# Side-chain recognition between a minibinder and a tick protein

The surface this binder covers belongs to a putative bovine pancreatic trypsin inhibitor from Rhipicephalinae ticks. On one side, a loop bearing leucine and isoleucine runs into a strand whose backbone is available for hydrogen bonding. Elsewhere, helices and loops present leucines, prolines and aromatic rings, interspersed with basic and small polar side chains. The binder, an 86-residue minibinder, meets this surface mainly with its strands and one helix.

Target sequence: MWFLALFVTILPFASPAYFDQQTEDARDYQRNCATPLMEEVRFCGELRIWRYFYNKTSNRCERFFWDNCLDDGVHVTRIDCARKCNHDERPEICAQRPAASCKENRRHSKYRPPMGYSYNIRTLACEQYRACWNLGYLLKKNWFPSKTLCLMHCRGFTMNGIITNKGLEV

Starting binder sequence: MKLDFKLIDADEERKHYRYENEKFSIDVYKDKSAIHILAKLLLPTQEAYQELFRALKDMADEIGAPFGAEIYFDDGYTKIAVSVML

Every structure and outcome described here is computed, and none rests on a binding measurement. Each variant is made from, and compared with, the current lead, which at first is the starting design.

## F53V/I71W

The F53V/I71W variant is a much poorer predicted binder. In the current lead, binder F53 rests on target L47 and binder I71 on target I49. The variant cannot be placed on the target with confidence. Valine may leave a gap and tryptophan may crowd its neighbours, but their effects cannot be separated.

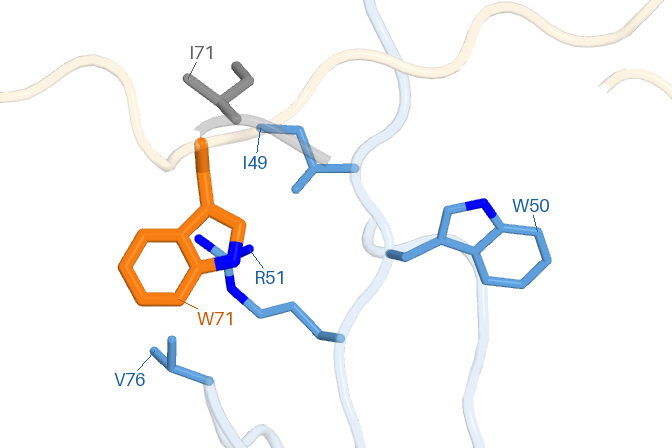
I71W, laid onto the earlier design's pose near target I49, W50, R51 and V76, with the old side chain gray, the new one orange and target residues blue. The close-ups each come from a single predicted structure, whose polar contacts are dashed; only those that persist from model to model count as bonds in the text.

## A10M/A34M

With A10M/A34M, predicted affinity decreases sharply. Binder A10 only grazes target S109, K110 and Y111, while binder A34 sits against target L135. No reliable complex emerges with the methionines. The space beside L135 may suit only a small side chain, although A10M could also be responsible.

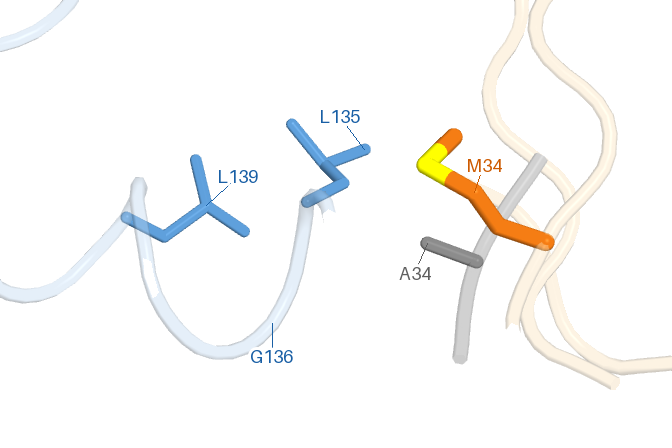
A34M beside target L135, G136 and L139.

## H16R/S33Y

H16R/S33Y gives a poorer predicted binder. Binder H16 has only marginal contact with target Y111, whereas S33, in a binder loop, hydrogen-bonds to target N134 and the backbone of G136. The variant's binding mode is uncertain. Tyrosine probably holds its hydroxyl too far out to reproduce serine's bonds, though the arginine may contribute too.

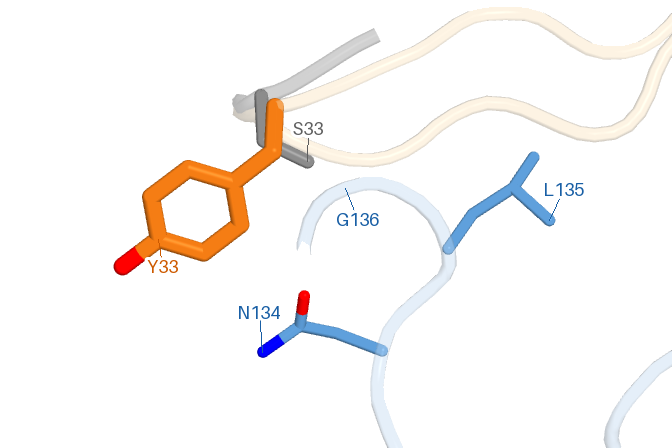
S33Y with target N134, L135 and G136.

## Y29W/G68Y

Combining Y29W and G68Y greatly decreases predicted affinity. Binder Y29 lies against target P114, a common pairing of aromatic and proline rings, and binder G68 skims target R48, W50 and F65. Both mutations add bulk to binder strands and either might spoil the fit, but there is no dependable model of the complex to show how.

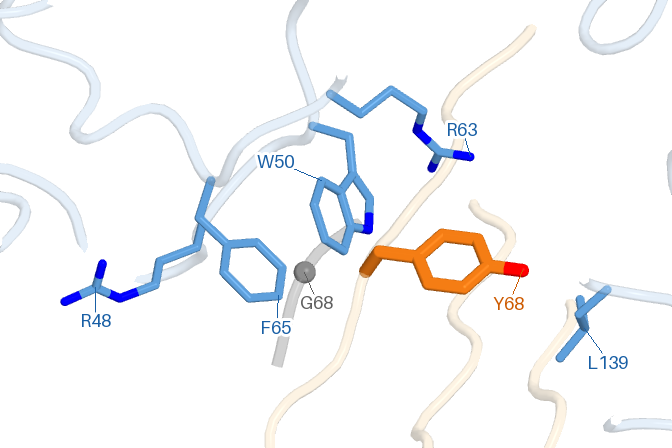
G68Y, laid onto the earlier design's pose, among target R48, W50, R63, F65 and L139.

## D11N

D11N alone makes a far poorer predicted binder. Binder D11 contacts target Y111, and with asparagine the binder finds no well-defined placement. The mutation nearly preserves shape while removing a negative charge. Because target K110 and R112 flank Y111, weaker electrostatic attraction is a plausible cause.

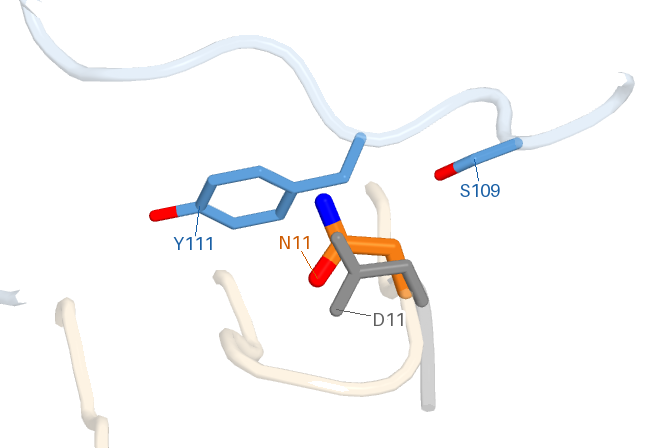
D11N, superimposed on the earlier design's pose, near target S109 and Y111.

## D9R

After the charge reversal D9R, predicted affinity decreases steeply. Binder D9 lies against target K110 and Y111 and hydrogen-bonds to the backbone of R112. The arginine's contacts cannot be assigned reliably. It replaces a hydrogen-bond acceptor with a long, positive donor, which this basic stretch probably repels. The starting design remains the current lead.

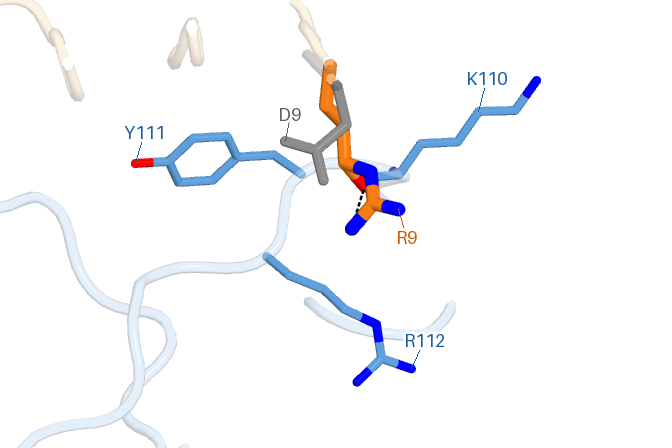
D9R beside target K110, Y111 and R112.

## D74E

The D74E variant is a much better predicted binder and becomes the current lead. Binder D74 touches target T148 and hydrogen-bonds to it. E74 keeps those interactions and adds hydrogen bonds to target S146 and the backbone of T148.

The charge is unchanged, so the benefit probably comes from reach: one more methylene lets the carboxylate engage hydroxyl and backbone groups where a target helix begins. Elsewhere, binder R14 gains a hydrogen bond to the backbone of target W133, and binder E70 loses contact with target W50.

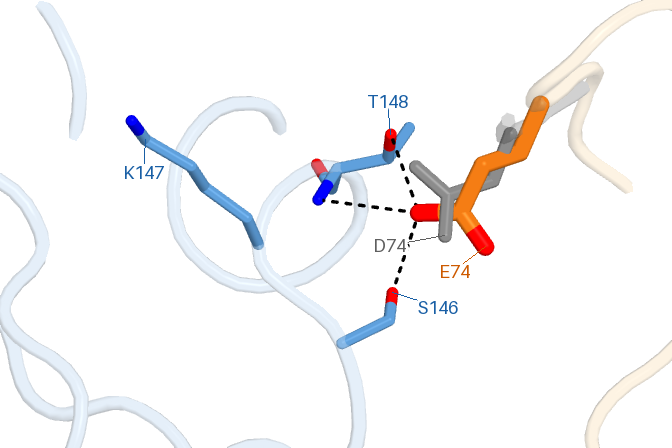
D74E with target S146, K147 and T148.

## K30E/F67Y

With K30E/F67Y, predicted affinity increases, and both mutations are carried forward. Binder position 30 hardly reaches target L135 as either lysine or glutamate. In the D74E design, binder F67 only brushes target R48 and F65, whereas Y67 settles against target L47 and R48 and hydrogen-bonds to the R48 backbone. The bond from binder R14 to target W133 is lost.

Tyrosine keeps the aromatic ring and adds a hydroxyl suited to exposed loop backbone. That makes it the likelier contributor, but an effect of the charge reversal at position 30 cannot be excluded.

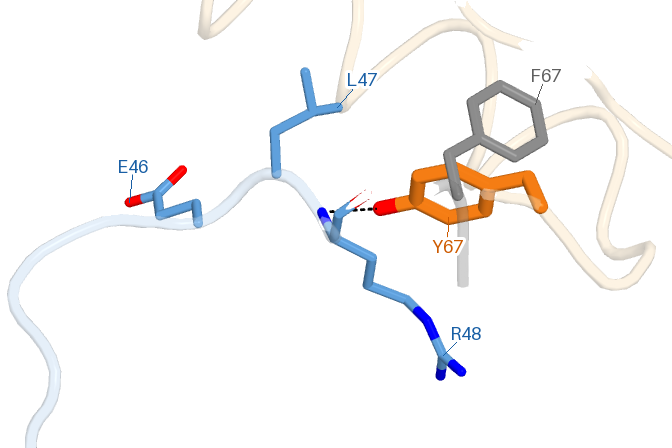
F67Y alongside target E46, L47 and R48.

## E12D

E12D yields a poorer predicted binder and is not kept. Neither acid makes a lasting contact with the target from this binder loop. Farther away, binder E70 gains contacts with target W50 and L149, while binder F53 loses target I49 and binder M85 loses target K140. These scattered changes do not clearly explain the result.

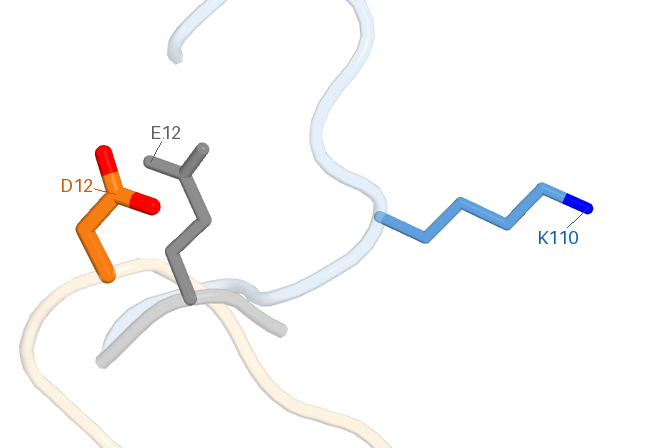
E12D shown with target K110.

## K57T/G68Y

For K57T/G68Y, predicted affinity decreases substantially. Binder K57 lies against the oppositely charged target E46, whereas the shorter T57 merely grazes target L47. Binder Y68 makes contacts with target W50 and F65 that glycine scarcely offers.

Although a few other contacts form, binder Y67 loses its hydrogen bond to target R48, binder F53 leaves target I49, and binder H36 leaves target L139. The new ring may fit only at its neighbours' expense. Both variants containing G68Y fare badly, but neither tests it alone.

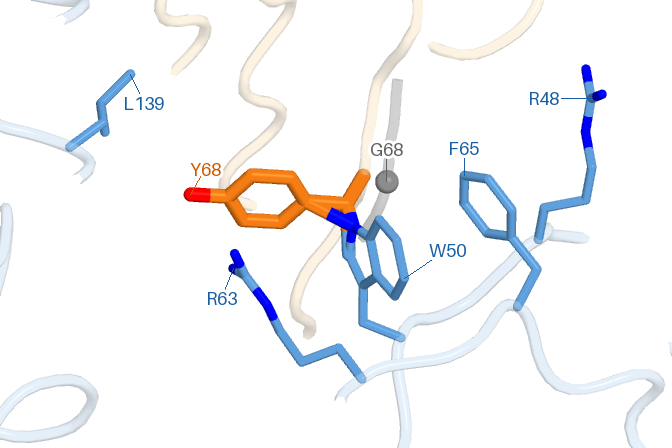
G68Y among target R48, W50, R63, F65 and L139.

## D31V

The single mutation D31V produces a much poorer predicted binder. Binder D31 nestles against target N134 and L135 and hydrogen-bonds to the L135 backbone. The variant has no convincing bound arrangement. Valine's side chain cannot accept that bond, which suggests that a polar anchor matters more here than added hydrophobic surface beside the leucine.

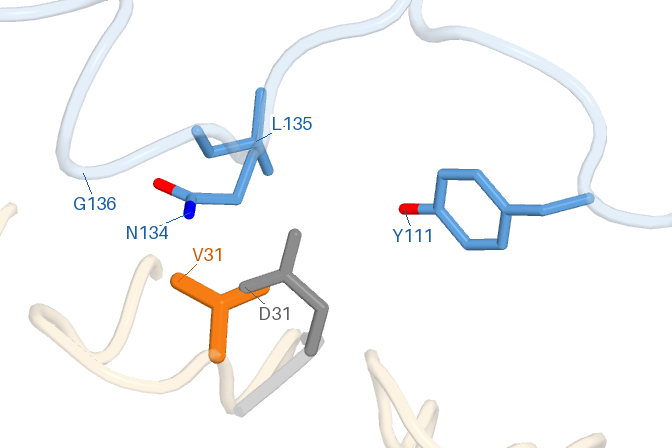
D31V with target Y111, N134, L135 and G136.

## E13Q

E13Q leaves predicted affinity about the same, and the current lead stands. Binder E13 has no persistent target contact, while Q13 touches target Y111. This loop position appears to tolerate losing its charge, and the added contact brings no evident benefit.

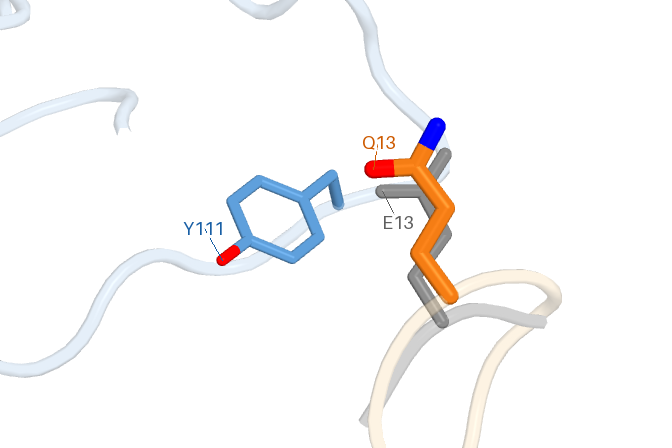
E13Q next to target Y111.

## D11T/K57M

With D11T/K57M, the design is a far poorer predicted binder. In the current lead, binder D11 meets target Y111 and binder K57 meets target E46; the variant's placement is unresolved. Each mutation removes a charge that complements its surroundings. The outcome agrees with D11N in suggesting a need for an acid at position 11, so the cost of K57M itself is unknown.

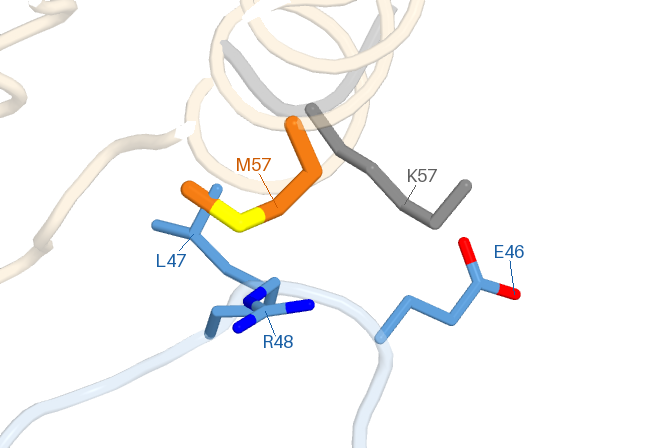
K57M, laid onto the earlier design's pose, near target E46, L47 and R48.

## F53Y/E74N

F53Y/E74N causes a large decrease in predicted affinity. Binder F53 covers target L47 and I49, and binder E74 bonds to target S146 and T148. No trustworthy complex is obtained for the variant. Tyrosine may push a hydroxyl into a nonpolar contact, while asparagine lacks both the reach and the charge of glutamate. Either could account for the loss.

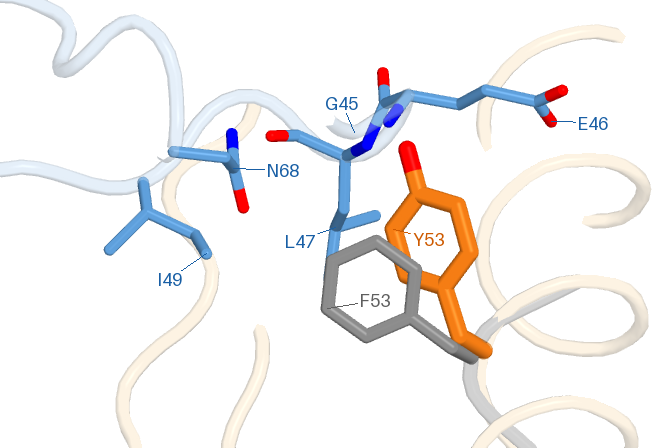
F53Y, superimposed on the earlier design's pose, with target G45, E46, L47, I49 and N68.

## R14F/H36L

The R14F/H36L variant is a better predicted binder and takes over as the current lead. Binder R14 lies against target Y111, whereas F14 lies against target R112. Binder H36 contacts target L139 and P145, whereas L36 sits among target P114, L135 and W143.

Leucine plausibly suits this nonpolar cluster better than a polar imidazole, and a phenyl ring can pair favourably with arginine. In addition, binder D11 gains a salt bridge to target R112, and binder E13 and Y29 gain contacts with target K110 and P114, respectively. Removing the positive R14 may ease the approach to this basic stretch, but the improvement can be credited only to the pair.

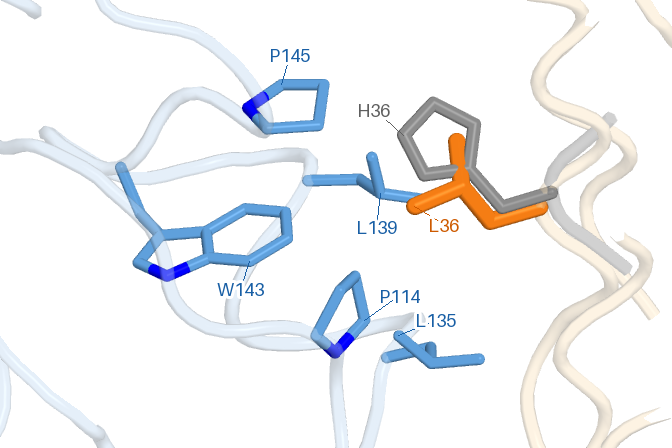
H36L amid target P114, L135, L139, W143 and P145.

## A10K/M85R

With A10K/M85R, predicted affinity is essentially unchanged, and neither mutation is retained. Binder A10 lightly touches target R112, and binder M85 rests on target G136, L139 and K140. Neither K10 nor R85 keeps a steady hold on the target. The methionine's contacts therefore seem dispensable, unless the two mutations offset each other.

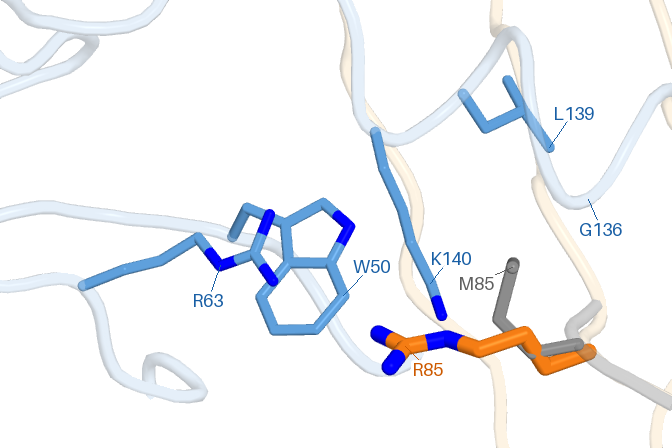
M85R with target W50, R63, G136, L139 and K140.

## The design carrying R14F/K30E/H36L/F67Y/D74E

The best design overall carries these five mutations. It is a much better predicted binder than the starting design, and its interface is modelled with confidence.

Final binder sequence: MKLDFKLIDADEEFKHYRYENEKFSIDVYEDKSAILILAKLLLPTQEAYQELFRALKDMADEIGAPYGAEIYFEDGYTKIAVSVML

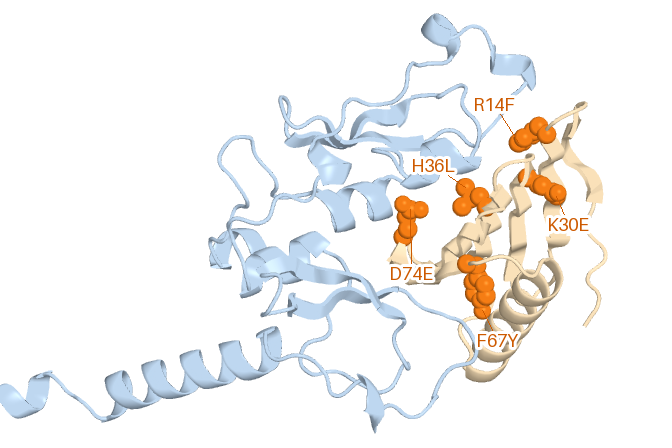
The whole final complex, with the target pale blue, the binder pale orange and side chains that differ from the start as orange spheres.

## What this target wants from a binder

Along target L47 to W50, the predictions favour backbone pairing flanked by nonpolar side chains. Binder A69 supplies the main-chain hydrogen bonds, while F53, L56, Y67 and I71 cover target L47 and I49. The Y67 hydrogen bond is absent from the final model, though its packing persists. Nearby, binder R54 and K57 complement target E46.

At the target's polar sites, the predictions favour hydrogen-bonding groups of suitable length. The clearest case is glutamate at binder position 74, which reaches target S146 and T148. The shorter binder D31 and S33 suit target N134 to G136. Acids are favoured at binder positions 9 and 11, both of which form salt bridges with target R112 in the final model. Hydrophobic binder F14 and L36 are favoured together, the first against target R112 and the second among target P114, L135 and W143.

The predictions argue against removing the carboxylates at binder positions 9, 11 and 31, and against shortening E74 or even the non-contacting E12. On the less direct evidence of paired mutations, they also disfavour added bulk at binder positions 33, 34, 68 and 71, and a smaller or more polar residue at position 53.